The surface we are looking at belongs to a MobA-like NTP transferase domain-containing protein from Ignavibacteria. It is built from helices, a strand and nearby loops, and it offers exposed hydrophobic side chains bordered by charged ones. A 64-residue minibinder covers it with two helices and a leading loop.

Here is the target: MSKPIINALLISAGYSGRMGKFKPLIKLNNKTFVSTITEKLLSVCHEVTIVTGYRNFNVEEEIRNVFHSENNELVSRVKCLFNPDYKDGMFSSVQIGLATMQNSDWVLFHFVDQPGLPQSFYEELVAQIEDKYDWIQPVWDMKEGHPVLFNKTIIPMVLESPSYYRMKLIRSNEDVRKKYWISDYNLILEDIDTQDDLKKFLEEQEEVKNITAPR

And here is the starting binder: RPRPKTRRGWLAYLLEGTRARLDEVVARYRAGELNDRQFIRQARPLLRTMAVLAELIERVDRAQ

Predicted complex (target, then binder):
């Protein structure tokens, strides 16, 4: 039995008002948010589709510089797609991305504002895949977080929905078989939206390094 | 434009919308609002998106 094809959908189409900077291109440890997340997604997914909108050419330039310029094997695994309707809200970006994601058994659905999730999170998330479920929902402290996994049966439901719909409404459908994964990762609930959020995240990373360093 | 509900419909819709954005970039270039480098930077991603969409539409049509 072959392993399922898991493809990532990374939403990078919106405005970035609260930070005063364009969020996808803010650097964390000398890598942009968008590139940091894409690299992590490539470790567990076959392909990554990045939906762009506001400042789309800046995002595509970054992705090509990091993933396409020196290693042609990644050209087929990472692509950017422009959403001409990006001003209509985030759901249109999900619809357009999913329309282009042929041959997916599962979709890892990710926002650009969560660059801080560790590699182990993605490995544990994809390990939750079971064929009897359509949707894998991480939970921490009784709260549902992101990113999520959903199987290919969800795709037509999203494509058939009105543009004002939200993924939460898709998940709530009684016919969607949901697995709630109780995870150890509080970062599924947290976005990096401000400079203070970024500073706090960096301080916590340094503290963990000091505690777990070999002695 | 009525919003599509099928995969092929969404691909065609996106192709048309991306072409319309490219036409806007061309118009700005012709109006002198973009220099050659700016025009190329903005047009290339749109052309790449259009190429991907055209290929996907062909694949959907062959699977019929």
């Amino acid at each position: 039995m072959s392993k399922p094809i898991i493809n990532a959908l990374l939403i990078s189409a919106g405005y970035s008002g609260r930070m005063g900077k364009f969020k996808p291109l803010i650097k964390l440890n000398n890598k942009t948010f968008v590139s940091t997340i894409t690299e992590k997604l490539l470790s567990v997914c076959h392909e990554v589709t990045i939906v762009t909108g506001y400042r789309n050419f800046n995002v595509e330039e970054e992705i090509r510089n990091v993933f396409h310029s020196e290693n042609n094997e990644l050209v087929s695994r990472v692509k950017c797609l422009f959403n001409p309707d990006y001003k209509d809200g985030m759901f249109s970006s999900v619809q357009i991305g999913l329309a282009t994601m042929q041959n997916s058994d599962w979709v890892l659905f990710h926002f650009v504002d969560q660059p801080g999730l560790p590699q182990s999170f993605y490995e544990e998330l994809v390990a939750q895949i079971e064929d009897k479920y359509d949707w894998i929902q991480p939970v921490w402290d009784m709260k549902e977080g992101h990113p999520v996994l959903f199987n290919k049966t969800i795709i037509p439901m999203v494509l058939e929905s009105p543009s004002y719909y939200r993924m939460k409404l898709i998940r709530s459908n009684e016919d969607v078989r949901k697995k709630y994964w109780i995870s150890d990762y509080n970062l599924i609930l947290e976005d990096i939206d401000t400079q203070d959020d970024l500073k706090k995240f960096l301080e916590e990373q340094e503290e963990v390094k000091n505690i777990t360093a070999p002695r | 434009r009525p919003r599509p509900k099928t995969r092929r419909g969404w691909l065609a819709y996106l192709l048309e919308g991306t072409r319309a954005r490219l036409d806007e970039v061309v118009a700005r270039y012709r109006a002198g609002e973009l220099n050659d480098r700016q025009f190329i930077r903005q047009a290339r991603p749109l052309l790449r998106t259009m190429a991907v969409l055209a290929e996907l539409i062909e694949r959907v049509d062959r699977a019929q």

All structures and binding effects here are computed, and none has been measured. We compare each mutant with the parent, meaning the best design so far.

## Mutant 1: position 7

We begin in the binder's first helix, with arginine 7 to phenylalanine. The arginine hydrogen-bonds to the backbone of target Leu98 and Ala99 and rests against Gln102. The predicted consequence for complex formation is a large loss. No reliable bound arrangement emerges, possibly because an aromatic ring cannot replace those hydrogen bonds.

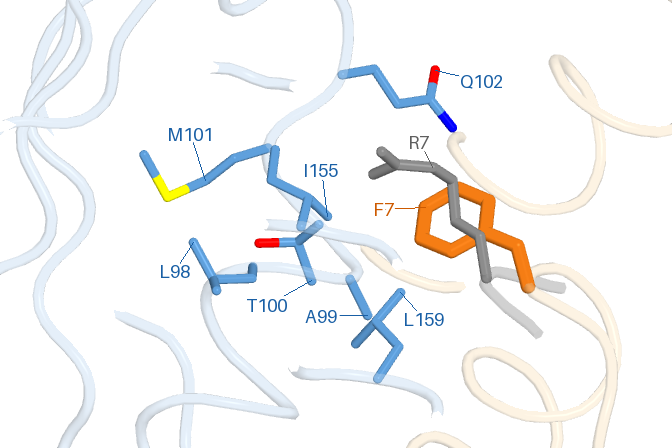
Arginine 7 (gray) to phenylalanine (orange), overlaid on the parent's pose, with target residues including Leu98, Ala99 and Gln102 in blue. Throughout, dashed lines are the polar contacts of just the one model drawn; the discussion ignores those that don't recur across predictions.

## Mutant 2: positions 3 and 56

Next come arginine 3 to glycine and leucine 56 to glutamate. The arginine forms a salt bridge with target Asp85 and touches Ser163; the leucine lies against target Thr100 and Gln102. Modeling suggests that the binder loses a great deal of affinity. Its placement becomes uncertain, and either the missing charge pair or the missing hydrophobic contact could be responsible.

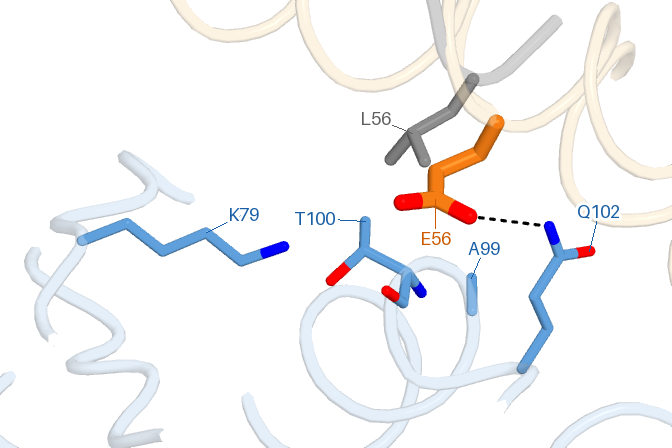
Leucine 56 to glutamate, near target Lys79, Thr100 and Gln102.

## Mutant 3: positions 10 and 48

Now take tryptophan 10 to leucine with arginine 48 to glutamate. The tryptophan nestles among target Gln95, Ile96, Ala99 and Leu159, hydrogen-bonding to the Leu159 backbone. The arginine pairs with target Glu60, close to Arg64. This binder is predicted to be a weaker hit than the parent. It has no dependable pose; losing the broad indole ring is a plausible cause, though the mutations cannot be separated.

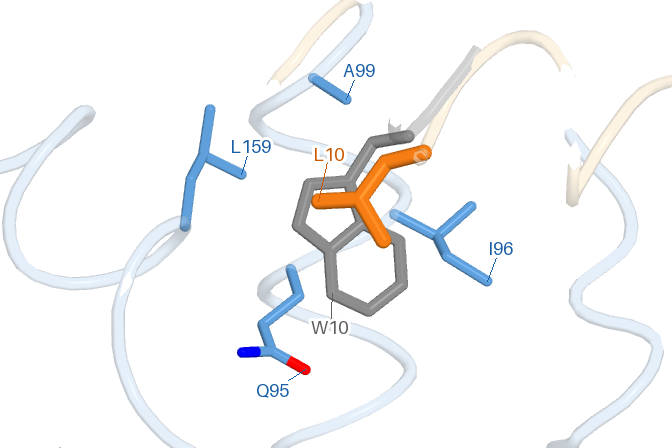
Tryptophan 10 to leucine, among target Gln95, Ile96, Ala99 and Leu159.

## Mutant 4: position 48

In the second helix we have arginine 48 to leucine, alone. Recall that this arginine meets both an opposite charge, target Glu60, and a like charge, target Arg64. If tested, the mutant is expected to come out far ahead of the parent. Leucine only grazes target Glu60, while binder Thr49 reaches target Phe82 and binder Lys5 bonds to the backbone of target Glu160. Relieving repulsion at this position may outweigh the lost salt bridge, even though binder Arg44 now approaches target Arg64. This becomes our parent.

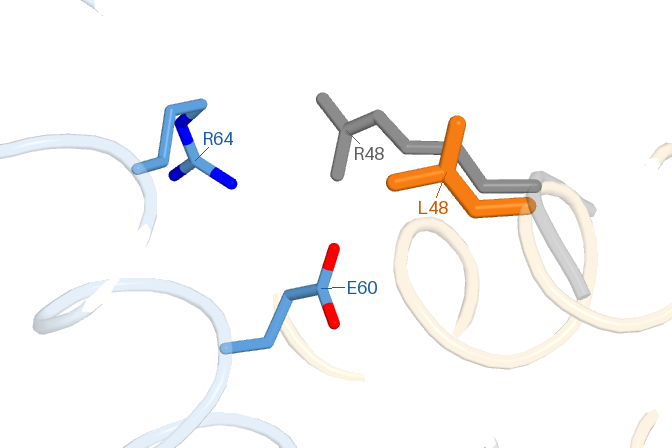
Arginine 48 to leucine, facing target Glu60 and Arg64.

## Mutant 5: positions 5 and 41

Here lysine 5 to arginine accompanies arginine 41 to glutamine. The lysine bonds to the backbone of target Glu160; binder Arg41 touches target Phe57 and pairs with Glu61. Against the parent, this mutant roughly ties on predicted affinity. The new arginine keeps the backbone bond, and glutamine hydrogen-bonds to target Glu61, so both seem adequate substitutes. Neither is carried forward.

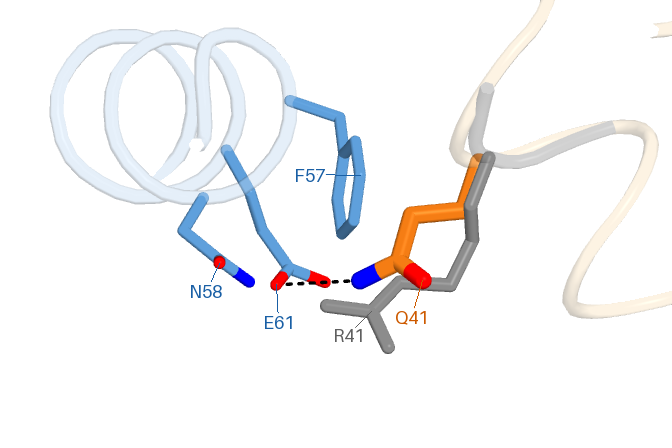
Arginine 41 to glutamine, beside target Phe57, Asn58 and Glu61.

## Mutant 6: positions 21 and 60

Consider arginine 21 to threonine with valine 60 to glutamate. The arginine leans on target Phe82, and the valine hardly reaches target Gln102. For complex formation, the computed result is a gain. Threonine keeps the ring contact, and the binder's new Glu60 hydrogen-bonds to target Gln102. That bond may help, although neither mutation is tried alone. Both pass into the parent.

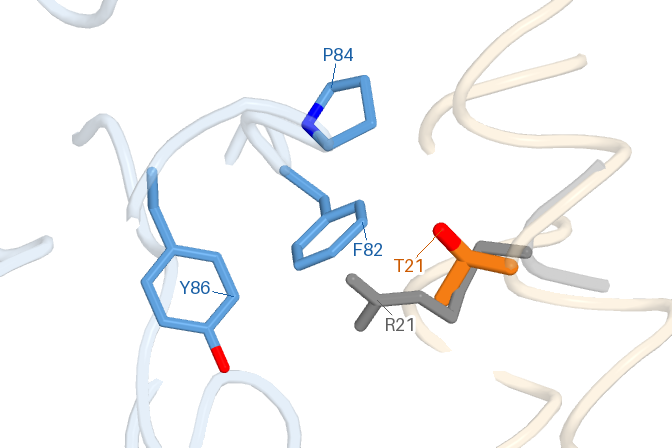
Arginine 21 to threonine, near target Phe82, Pro84 and Tyr86.

## Mutant 7: position 7

Arginine 7 to leucine replaces the side chain that bonds to the backbone of target Leu98 and Ala99. Modeling suggests that affinity falls. Leucine still touches target Ala99 and Gln102, but the backbone bonds disappear, as does the bond from binder Glu60 to target Gln102. Nonpolar contact alone seems insufficient here.

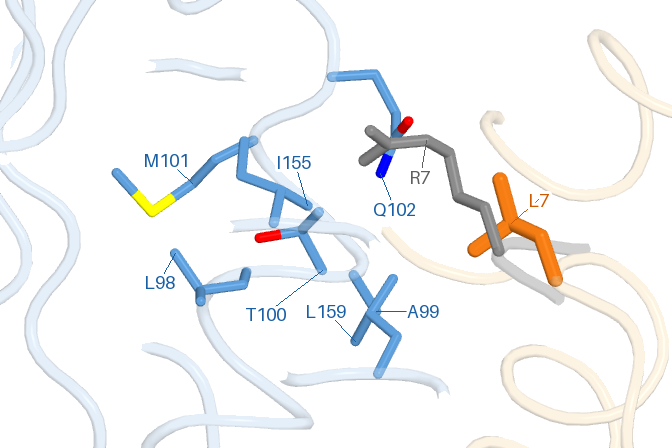
Arginine 7 to leucine, beside target Leu98, Ala99 and Gln102.

## Mutant 8: position 46

Leucine 46 to isoleucine reshapes a side chain resting on target Phe82. We get a predicted hit comparable to the parent, which stays. Isoleucine only skims the ring; binder Thr18 gains contact with target Pro84, while binder Arg3 loses its salt bridge. These shifts may offset one another.

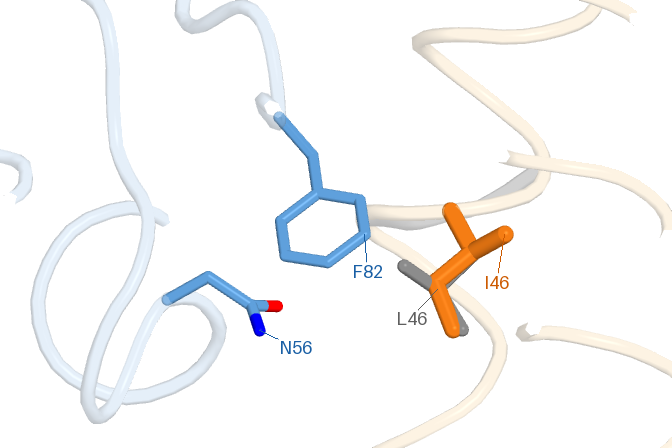
Leucine 46 to isoleucine, with target Asn56 and Phe82.

## Mutant 9: positions 48 and 60

Now we combine leucine 48 to arginine and glutamate 60 to valine. The leucine contacts the target's Glu60, while the binder's own Glu60 bonds to target Gln102. In a test, we would expect this mutant to finish behind the parent. Valine cannot make that bond, and arginine regains its salt bridge along with its closeness to target Arg64. Either mutation could contribute.

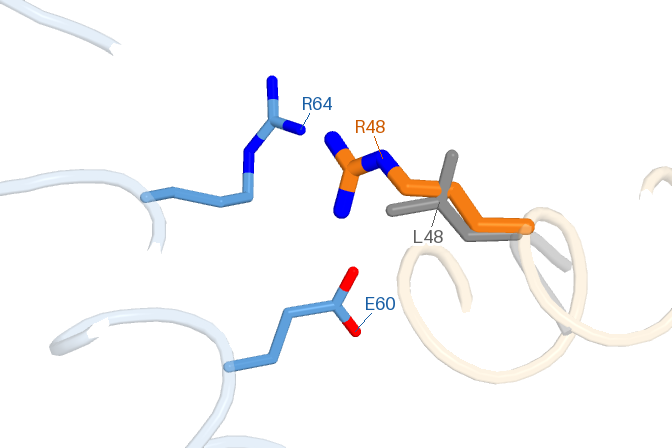
Leucine 48 to arginine, facing target Glu60 and Arg64.

## Mutant 10: positions 4 and 7

Proline 4 to leucine comes with arginine 7 to leucine. The proline brushes target Leu159, and the arginine bonds to the target backbone at Leu98 and Ala99. Against the parent, the pair loses on modeled affinity. Binder Leu4 finds no lasting partner, Leu7 makes only glancing contacts, and Arg3 loses its salt bridge. Since Leu7 was unfavorable alone, it could account for the result.

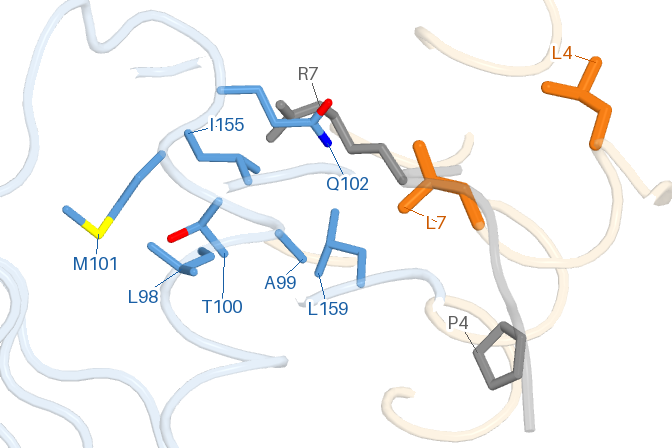
Arginine 7 to leucine and proline 4 to leucine, near target Ala99, Gln102 and Leu159.

## Mutant 11: position 56

Leucine 56 to lysine puts a charge on a side chain touching target Thr100. The predicted effect on complex formation is essentially nil. Lysine keeps that contact, and the residue hydrogen-bonds to the backbone of target Thr100 and, through its own backbone, to Gln102. Its long hydrocarbon stem probably stands in for leucine. The parent remains.

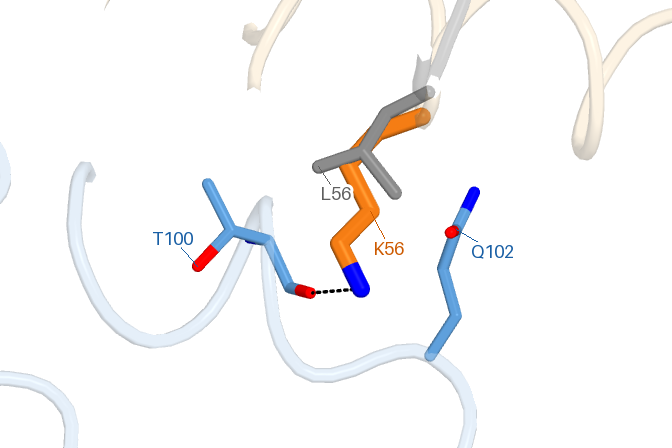
Leucine 56 to lysine, beside target Thr100 and Gln102.

## Mutant 12: positions 18 and 48

Take threonine 18 to phenylalanine with leucine 48 to arginine. The threonine lightly touches target Phe82 and Pro84, and the leucine meets target Glu60. Modeling points to a large drop in affinity. Phenylalanine lies against target Pro84, arginine again approaches target Arg64, and the whole binder shifts, losing the backbone bonds made by its Arg7. Added bulk may compound the charge repulsion.

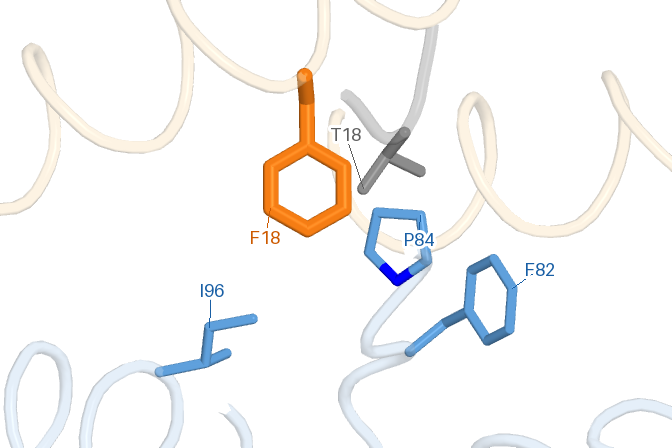
Threonine 18 to phenylalanine, near target Phe82, Pro84 and Ile96.

## Mutant 13: positions 1 and 7

These are charge reversals: arginine 1 to aspartate and arginine 7 to glutamate. The first arginine has no stable target partner; the second bonds to the backbone of target Leu98 and Ala99. The prediction is a weaker hit than the parent. Aspartate stays unengaged, and glutamate touches only target Gln102. A carboxylate cannot donate hydrogen bonds to backbone carbonyls, which likely matters here.

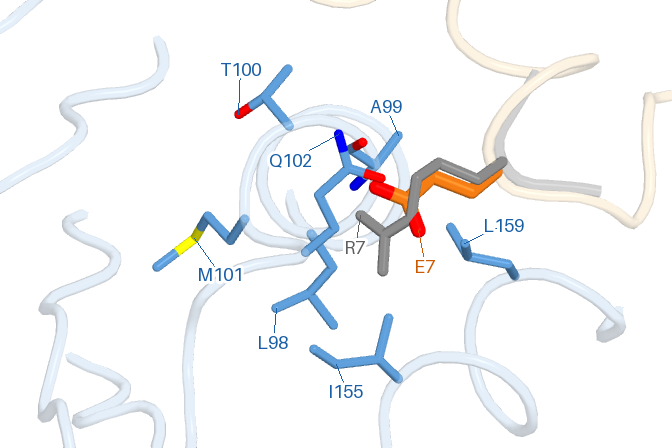
Arginine 7 to glutamate, beside target Leu98, Ala99 and Gln102.

## Mutant 14: position 44

Arginine 44 to alanine trims a side chain lying against the like-charged target Arg64. If tested, it is expected to land far behind the parent. Alanine makes no persistent contact with the target. Arginines can stack despite their charges, so lost packing may matter, but the contacts do not readily explain so large an effect.

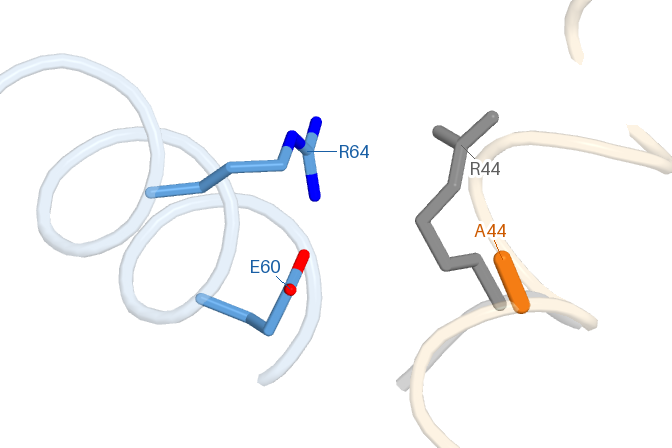
Arginine 44 to alanine, near target Glu60 and Arg64.

## Mutant 15: position 41

With arginine 41 to methionine, we revisit the residue that touches target Phe57 and forms a salt bridge with Glu61. Mutant and parent are about even on computed affinity, so the parent stays. Methionine retains only the ring contact, suggesting that the salt bridge contributes little.

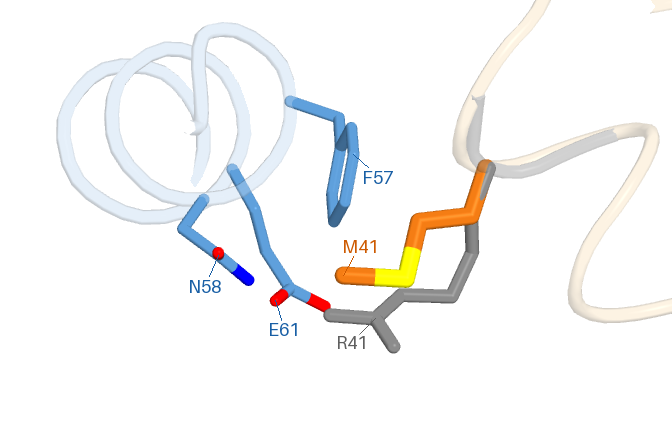
Arginine 41 to methionine, beside target Phe57, Asn58 and Glu61.

## Mutant 16: positions 14 and 52

Next are leucine 14 to threonine and valine 52 to methionine. The leucine sits against target Pro84 and Ile96, the valine against target Lys79. The predicted consequence is a gain in complex formation. Both replacements keep the same partners, and binder Arg3 picks up target Ser163. A better fit is possible, but the contacts offer no clear explanation. Both mutations join the parent.

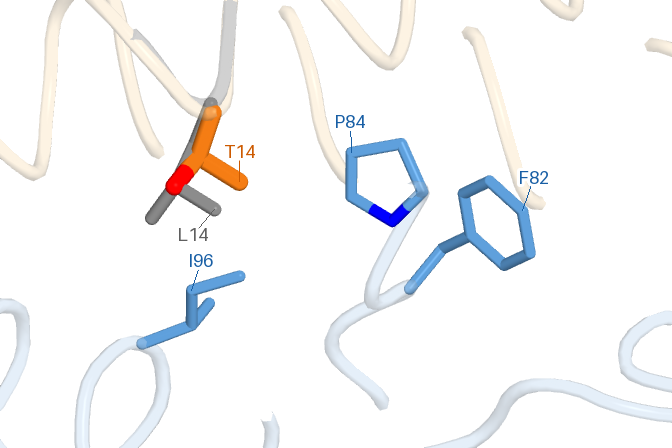
Leucine 14 to threonine, among target Phe82, Pro84 and Ile96.

## Mutant 17: positions 13 and 41

Here we have tyrosine 13 to arginine and arginine 41 to alanine. The tyrosine hydrogen-bonds to target Asp85, while binder Arg41 engages target Phe57 and Glu61. Modeling suggests that affinity is roughly retained. The new arginine forms a salt bridge with target Asp85, and alanine scarcely reaches target Phe57. The effects may cancel, or both may be small. We keep the parent.

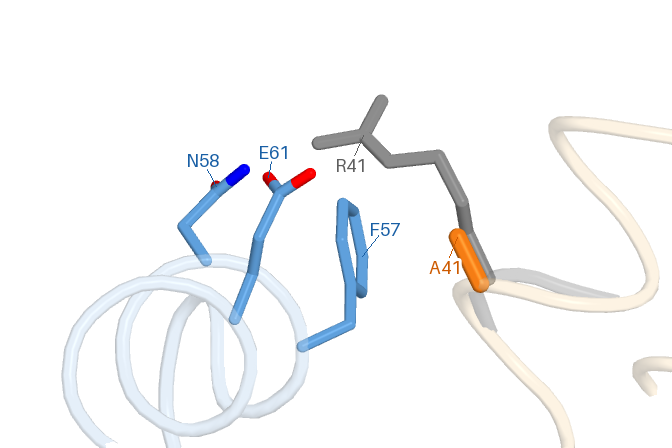
Arginine 41 to alanine, beside target Phe57, Asn58 and Glu61.

## Mutant 18: positions 14 and 46

Threonine 14 to methionine is paired with leucine 46 to serine. The threonine contacts target Pro84 and Ile96, and the leucine target Phe82. This binder is a weaker predicted hit than the parent. Methionine trades target Pro84 for Leu81, serine hardly meets target Phe82, and binder Thr18 loses contact with that ring too. Uncovering the ring is a plausible cause, though neither mutation is isolated.

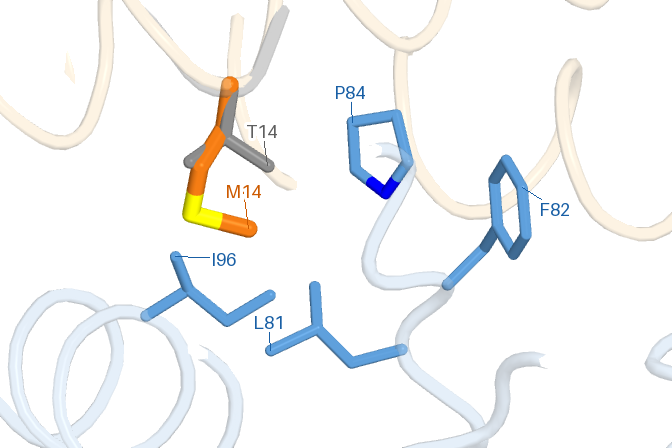
Threonine 14 to methionine, among target Leu81, Phe82, Pro84 and Ile96.

## What this target wants

The best design of the series is mutant 16, predicted to bind far better than the start, with a confidently modeled interface. It carries leucine 14 to threonine, arginine 21 to threonine, arginine 48 to leucine, valine 52 to methionine and valine 60 to glutamate.

Here is its sequence: RPRPKTRRGWLAYTLEGTRATLDEVVARYRAGELNDRQFIRQARPLLLTMAMLAELIEREDRAQ

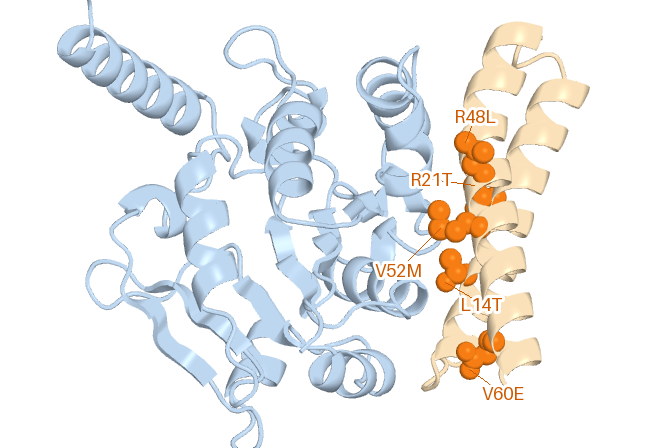
The whole final complex, with the target pale blue, the binder pale orange and side chains that differ from the start as orange spheres.

So what do the predictions favor? On the binder's first helix, they favor arginine at 7 over aromatic, aliphatic or acidic replacements, probably for its hydrogen bonds to the target backbone, although these are not evident in the final model. They also appear to favor tryptophan at 10, against the patch around target Ile96 and Leu159, and compact threonines at 14, 18 and 21, though that evidence comes from paired mutations.

On the second helix, they favor a hydrophobic residue at 46 beside target Phe82, leucine at 48 and arginine at 44. Methionine at 52 and a hydrogen-bonding glutamate at 60 each belong to a favorable pair. Binder position 41 is permissive, and 56 accepts leucine or lysine.

The predictions argue against arginine at 48 and against cutting 44 down to alanine, and more tentatively against bulk at 18, serine at 46 or an acid at 56. Notice that arginines at binder positions 44 and 48 both approach target Arg64, yet replacing them has opposite predicted effects. On this surface, judge each charged side chain by its packing as well as its charge.